# Designing a minibinder against a DUF1059 protein

The target was the DUF1059 domain-containing protein from Solirubrobacterales bacterium.

Target sequence: MATTVFDCAKVPEEKNCSVKIVGERRDVLKAAHDHLVSTHGLQAGSELKKKVTQAVDEHQSQKYGLWYN

Starting binder: NRTLIIIFRTEHFVIVIEANRRNRRLAIALIRFLFRRLRRRRRRRRRRSRRRIRRIIREYARRAGLPDVRIVIVPRRLPQ

In silico complex, binder last:
């Protein structure tokens, strides 16, 4: 039951968006994609899904990096 | 059941929406609606903003049928 975070500001096109979505990975990926299409008008599809996945994975890496200080 | 928390930060408030798989799309639509309504932040200054946001959310939820969506609005201290 891992908690996944999507940070909309991690999407290069949307650095000014403060939306975060938290929950189970599969649900977060779906919600984030829908958010980007609905709110920001980005093109739905596999390229956007890749950007969502990258943003989620980048956020997790950053979080874990702070663990070993 | 309670699978998503959506956090939307504005200049003066943090809006937290708790949604599930059944109402996920409606929660995303609410975010779009708030994003559009609150982009005119230059007009939003005082207490009226929080009360207005709650009224807007209640009206949207009533019309859209957003059962199980819990919405919390928290004041935010600027600047850091």
């Amino acid at each position: 039951m891992a908690t996944t975070v999507f940070d909309c500001a991690k999407v290069p096109e949307e650095k000014n968006c403060s939306v975060k979505i938290v929950g189970e990975r599969r649900d977060v990926l779906k919600a984030a994609h829908d958010h980007l299409v609905s709110t920001h008008g980005l093109q739905a599809g596999s390229e956007l899904k890749k950007k969502v996945t990258q943003a989620v994975d980048e956020h997790q890496s950053q979080k874990y990096g702070l663990w070993y200080n | 059941n309670r699978t998503l928390i959506i956090i939307f930060r504005t200049e003066h408030f943090v809006i937290v929406i708790e949604a599930n798989r059944r109402n996920r799309r409606l929660a995303i639509a609410l975010i779009r609606f708030l994003f559009r309504r609150l982009r005119r932040r230059r007009r939003r200054r005082r207490r009226r903003s929080r009360r207005r946001i709650r009224r807007i959310i209640r009206e949207y939820a009533r019309r859209a049928g957003l059962p199980d969506v819990r919405i919390v609005i928290v004041p935010r201290r600027l600047p850091q």

Every structure and every verdict on binding came from computation, and none from measurement.

## The paired strand and the first helix

The first candidate carried I6R+I7T+F35Y. On the binder's first strand, I6 lay against target I21 and I7 shared a backbone hydrogen bond with target K20, while F35, on the first helix, touched target T39 and H40. The candidate came out far behind the starting design in the prediction, with no reliable placement on the target. Putting a charged arginine against a hydrophobic isoleucine was a plausible cause, though the three changes could not be separated.

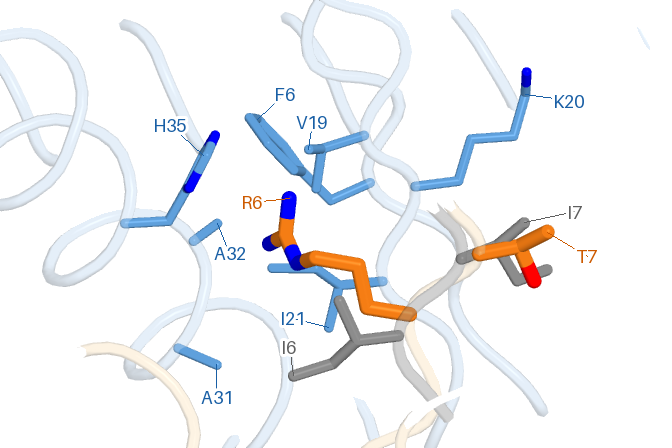
I6R and I7T overlaid on the earlier pose, with old side chains in gray, new ones in orange, and target residues including V19, K20 and I21 in blue. Dashes in these pictures mark polar contacts in a single prediction; some don't hold up in repeat predictions, and the text doesn't count them.

Next, I6L alone altered the side chain resting on target I21. It was predicted to be neutral, so the starting design remained the incumbent. Leucine kept the contact, suggesting that this spot accepted either branching pattern in an aliphatic side chain of that size.

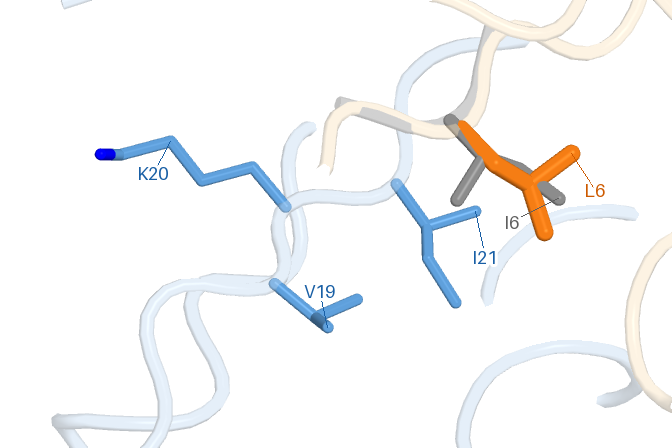
I6L beside target V19, K20 and I21.

In L4F+I28T+R32W, the strand residue L4 had touched target D27 and V28. On the binder's helix, I28 had met target A31, D34 and H35, while R32 had lain along target S38 and T39 and hydrogen-bonded to the S38 backbone. The predicted effect was strongly negative, and the binding arrangement became uncertain. Crowding by the aromatic rings, a more polar position 28 or loss of the arginine's hydrogen bond could each have contributed.

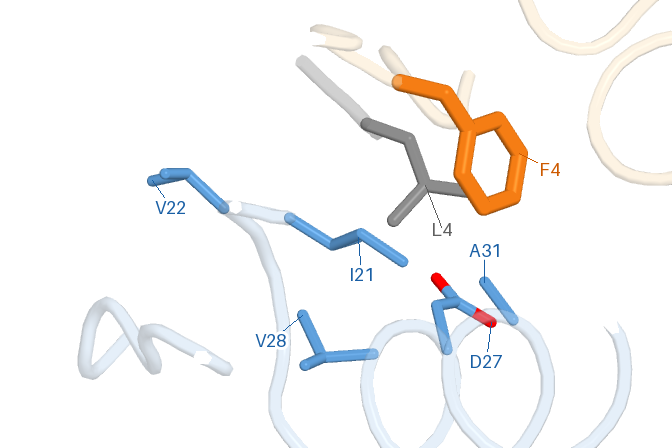
L4F overlaid on the earlier pose, near target I21, D27 and V28.

I6S+I7Y+R9L stayed within the first strand, where I6 touched target I21, I7 paired with target K20, and the backbone of R9 hydrogen-bonded to target S18. This candidate was far inferior by the score and gave no trustworthy complex. Serine may have been too small and polar to cover target I21, but either of the other changes could also have been responsible.

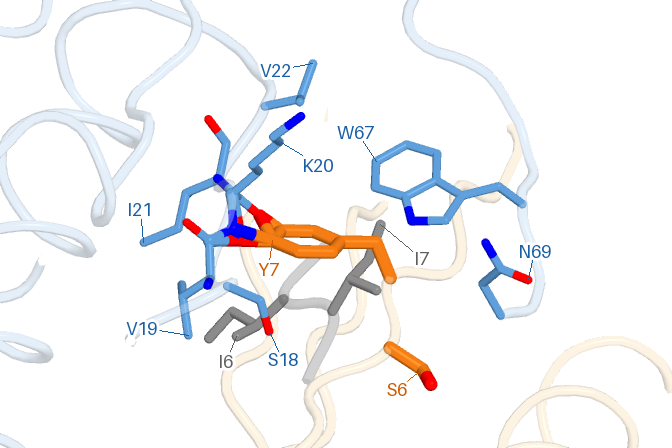
I7Y and I6S with target S18 through V22, W67 and N69.

F8L+V14I+E59R replaced the binder's F8, which rested on target V19, and two residues without lasting target contacts, V14 on the second strand and E59 on the second helix. It came out level with the incumbent and was not kept. L8 only grazed target S18 and V19, I14 and R59 stayed out of the interface, and binder F35 picked up target C17. An aromatic ring at position 8 appeared dispensable.

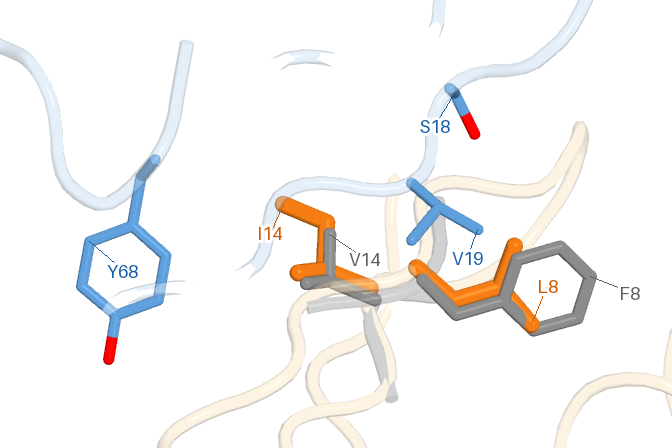
F8L and V14I with target S18, V19 and Y68.

I6N+I7T+F8L changed consecutive strand residues that had met target I21, K20 and V19, respectively. It was predicted to be severely deleterious, and the binder could not be placed with confidence. Since F8L had just been tolerated in other company, suspicion fell on the polar replacements, which may have removed hydrophobic support from the strand pairing.

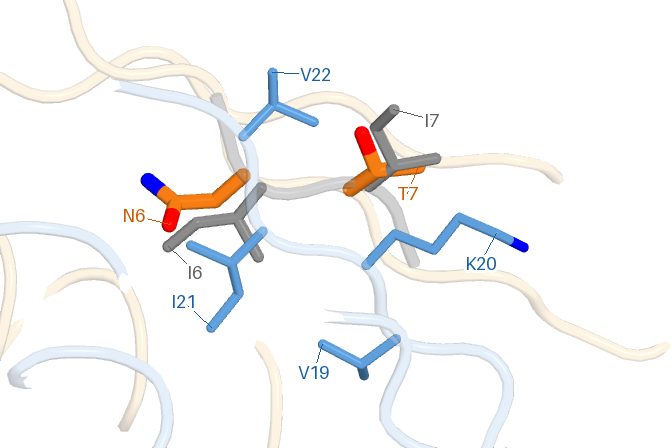
I7T and I6N overlaid on the earlier pose, beside target V19 through V22.

R9L was then tried alone, at the binder residue whose backbone bonded to target S18. The prediction put it far behind the incumbent. No dependable pose remained, so this change could by itself have accounted for the result of I6S+I7Y+R9L. The contacts did not explain the loss, because leucine can make the same backbone bond.

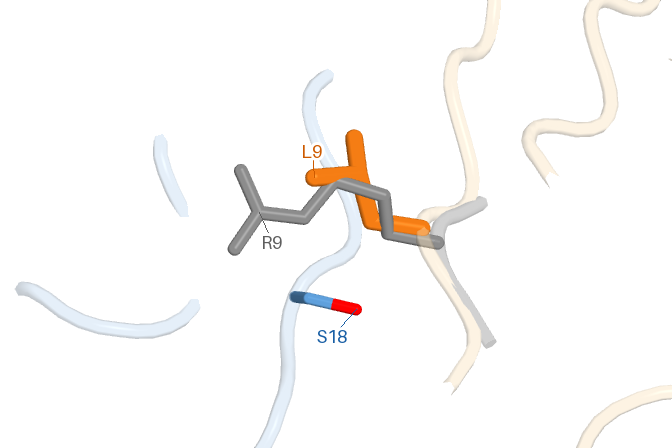
R9L next to target S18.

L4K+R32S+F35S acted on both ends of the interface: binder L4 had touched target D27 and V28, while R32 and F35 together covered target S38, T39 and H40. The predicted effect was large and negative, leaving the docking unresolved. The serines probably gave up much of the helix's contact surface, and lysine may have fitted poorly beside target V28.

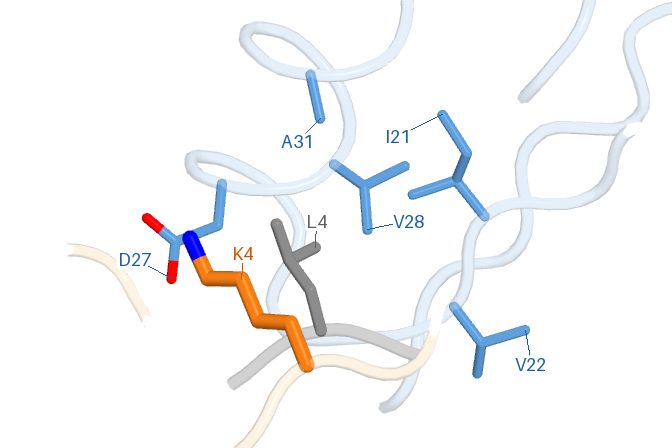
L4K overlaid on the earlier pose, near target I21, D27 and V28.

F8E+R9L+I28L replaced the binder's partners for target V19, for S18, and for the patch of A31, D34 and H35. By the score it was greatly inferior, and no credible complex emerged. R9L had done as much alone, so little could be learned about glutamate at position 8 or leucine at 28.

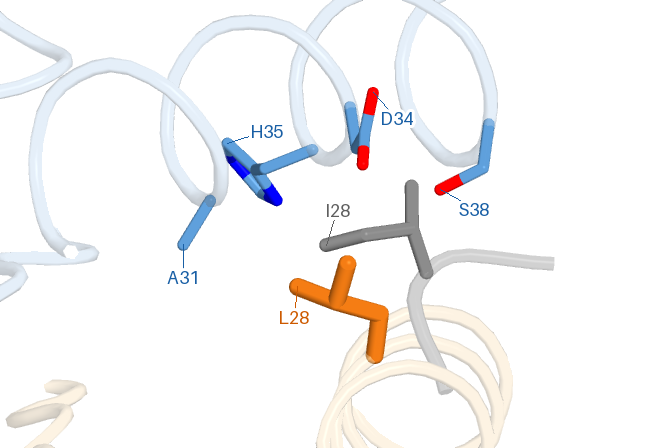
I28L facing target A31, D34, H35 and S38.

## The helix-to-helix face

Still on the starting design, R24M replaced a helix residue that touched target A31 and formed a salt bridge with target D34. The change was predicted to be neutral and was set aside. Methionine lay against target K30 and A31, and binder F35 gained contact with target C17. Either the salt bridge contributed little, as is common for exposed ion pairs, or the new packing made up for it.

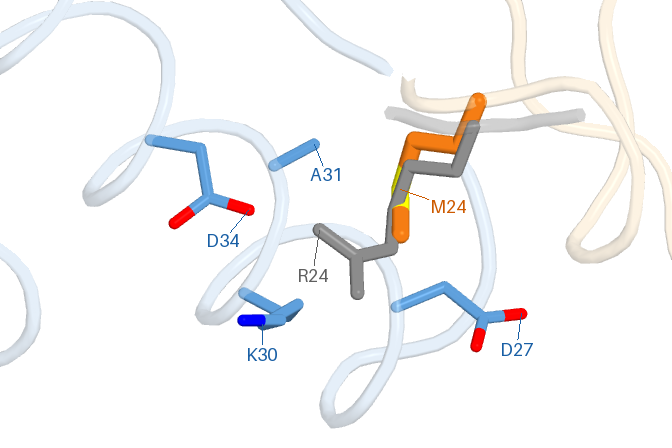
R24M with target D27, K30, A31 and D34.

I28V shortened the binder side chain that sat on target A31, D34 and H35. It finished about even with the incumbent, which stayed in place. Valine reached the same target residues, and binder I7 additionally met target W67. The extra carbon of isoleucine was apparently unnecessary for covering this patch.

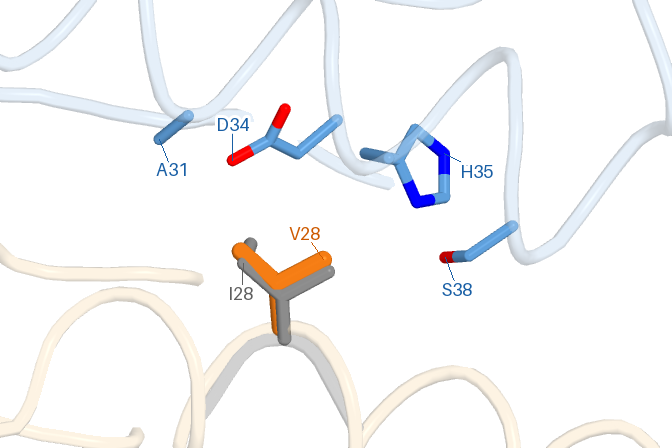
I28V facing target A31, D34, H35 and S38.

F35Y added a hydroxyl to the binder ring lying on target T39 and H40. This candidate came out ahead in the prediction and became the incumbent. Tyrosine touched the same residues, and no new hydrogen bond was seen, so the reason remained uncertain. A ring with a polar tip may simply have suited threonine and histidine neighbours better. The result also pointed to the strand changes as the likely trouble in the first candidate.

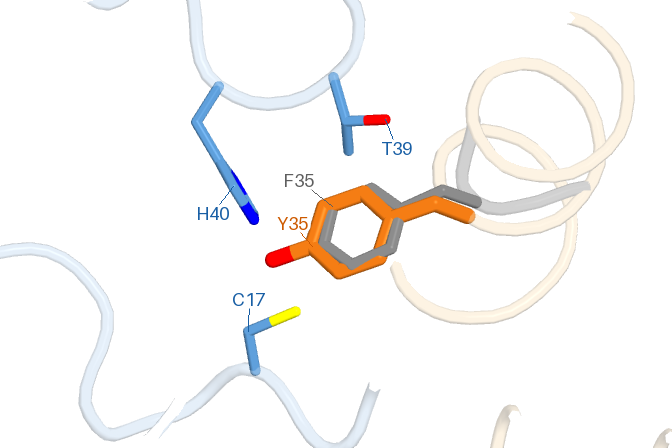
F35Y with target C17, T39 and H40.

On the Y35 incumbent, L4V+I28V+I31A trimmed three hydrophobic side chains. Binder L4 had touched target I21, D27 and V28, I28 had met target D34 and H35, and I31 had brushed target V19, H35 and T39. The predicted effect was negative. V4 retained only target D27 and binder A31 made no lasting contact, although binder V28 covered target A31, D34 and H35. New contacts from binder R9, R24 and Y35 to target S18, K30 and V19, respectively, did not compensate. As I28V had been neutral alone, thinner packing at position 4 or 31 was the likelier cause.

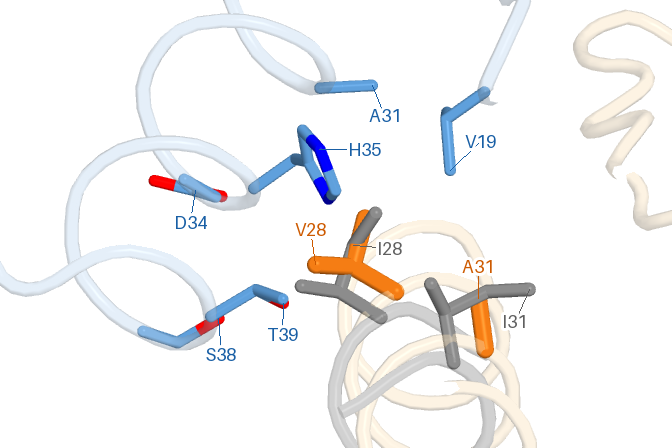
I28V and I31A with target residues including V19, A31, D34, H35 and T39.

## The edges of the interface and the supporting strands

R9V returned to the strand position whose backbone bonded to target S18. It was inferior to the incumbent by the score. Valine preserved the hydrogen bond, so the contacts again offered no explanation. Taken with R9L, the result suggested that arginine's charge or polarity mattered here in a way an aliphatic side chain could not reproduce.

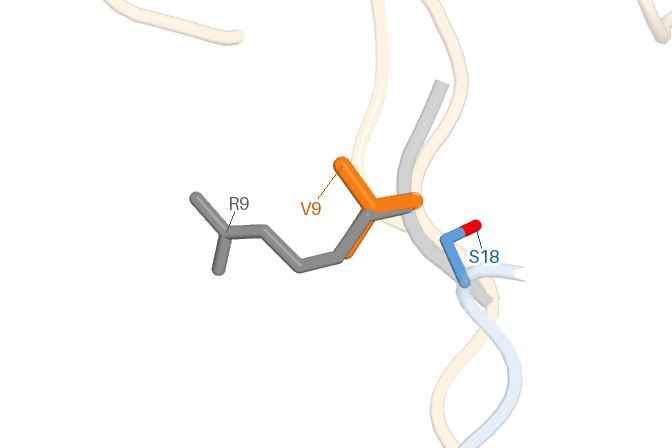
R9V next to target S18.

R24D+R32S+Y35T rewrote the face of the binder's helix. R24 had touched target A31 and paired with D34, R32 had engaged target S38 and T39, and Y35 had covered target T39 and H40. The candidate fell far behind in the prediction. D24 had no stable partner, S32 hydrogen-bonded to target H35 instead, and T35 only skimmed target V19. Binder I6 lost target I21 and binder R21 left target E24 and R26, while binder R2 gained a salt bridge to target D27. The short side chains probably could not span the gap between the helices, and D24 may have been repelled by target D34.

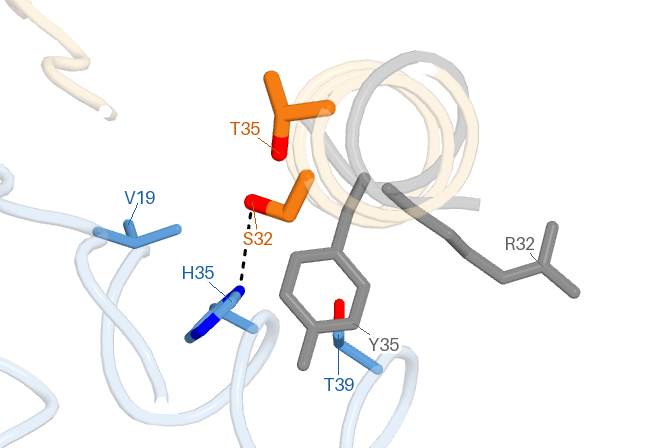
R32S and Y35T with target V19, H35 and T39, the old binder overlaid on the new pose.

V16I+E18R+R41A changed two residues on the binder's second strand and one in a loop, none in regular contact with the target. The combination was predicted to be beneficial and joined Y35 in the new incumbent. The new residues also stayed off the target, but binder R2 and R24 formed salt bridges with target D27. Binder R21 gave up its contacts with target E24 and D27, along with its closeness to the like-charged target R26. The gain may have come indirectly from this rearrangement of charges, and no single change could be credited.

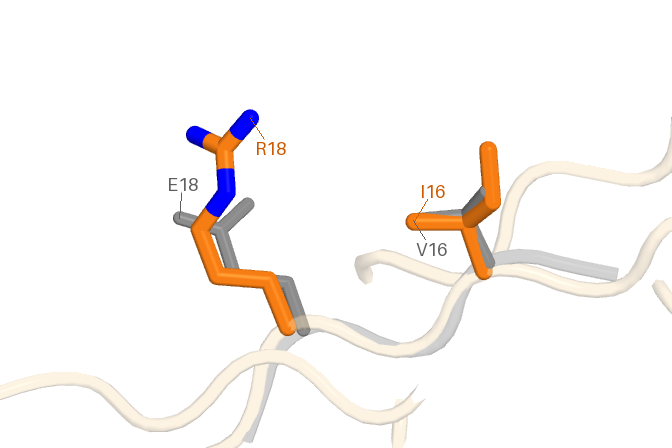
V16I and E18R, with no target residue near enough to be drawn.

R9H+V72M+L78P combined a change at the partner of target S18 with two away from the interface, in the binder's third strand and a loop. It came out behind the new incumbent in the prediction. H9 kept the bond to target S18 and added backbone pairing and packing there, M72 and P78 made no lasting target contact, and binder R24 lost its salt bridge to target D27. The result fitted a preference for arginine at position 9, though the distant changes could also have disturbed the fold.

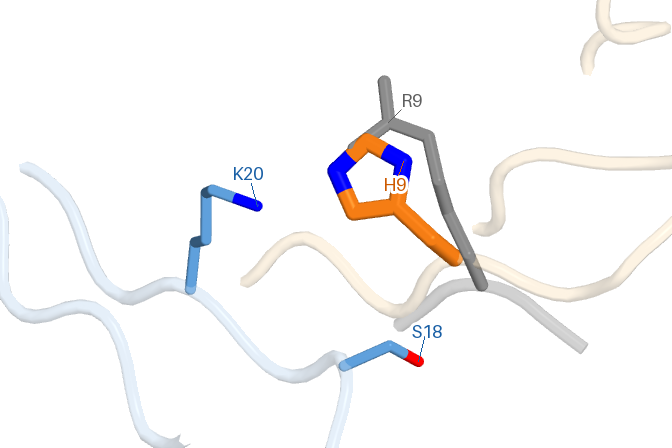
R9H with target S18 and K20.

F8L+I28V+R36F altered binder F8, which lay on target V19, I28, which met target A31 and D34, and R36, a helix residue with no consistent partner. The predicted effect was neutral, and the incumbent was retained. L8 lightly touched target S18 and V19, binder V28 met target D34 and H35, and F36 reached target T39, while binder R24 lost its bridge to target D27. The added aromatic contact may have offset small losses, or none of these shifts mattered much.

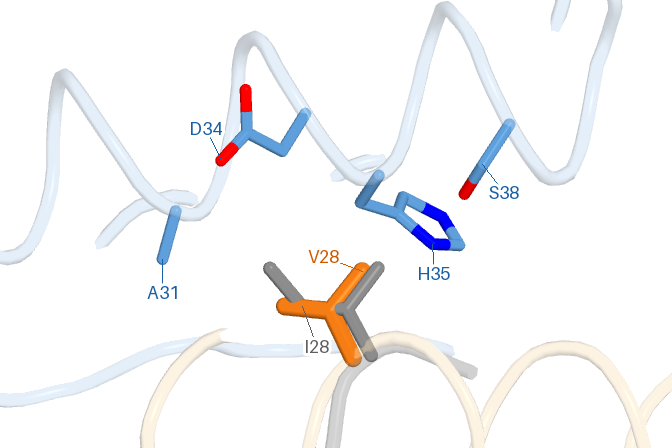
I28V with target A31, D34, H35 and S38.

## The whole interface

The best design was the starting binder with V16I+E18R+F35Y+R41A. It was far superior to the start by the score, and its interface was predicted with confidence.

Final binder: NRTLIIIFRTEHFVIIIRANRRNRRLAIALIRFLYRRLRRARRRRRRRSRRRIRRIIREYARRAGLPDVRIVIVPRRLPQ

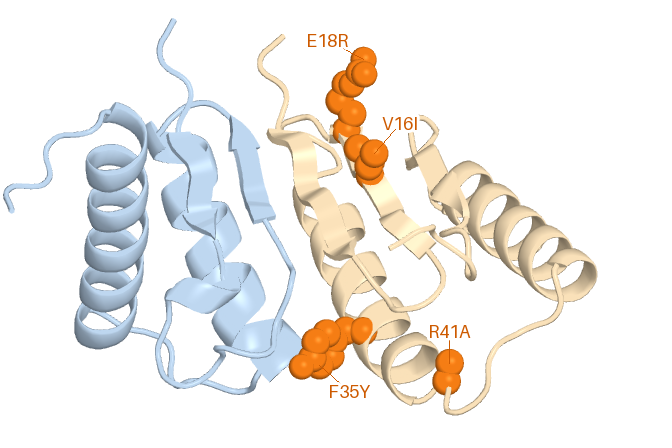
The final complex, with the target in pale blue, the binder in pale orange and the side chains that differ from the start as orange spheres.

The predictions favored a binder strand whose backbone at positions 5, 7 and 9 bonded to target V22, K20 and S18. Hydrophobic side chains supported it: leucine at 4 against target I21, D27 and V28, isoleucine or leucine at 6 against target I21, and phenylalanine at 8 on target V19, with leucine tolerated. Position 9 did best as arginine, for reasons the contacts did not reveal.

On the binder's helix, the predictions favored isoleucine or valine at 28 near target D34, arginine at 32 reaching target S38 and T39, and tyrosine at 35 against target C17, T39 and H40. That tyrosine was the only gain traced to a single change. Binder R2 and R24 supplied positive charge near target D27, although methionine at 24 had been acceptable in the starting design. Residues outside the interface also counted, with I16, R18 and A41 favored as a set.

The clearest thing to avoid was an aliphatic residue at binder position 9. On the weaker evidence of combined changes, the predictions also disfavored polar or charged replacements at 6 and 7, trimming 4 and 31 together, and short polar side chains at 32 and 35.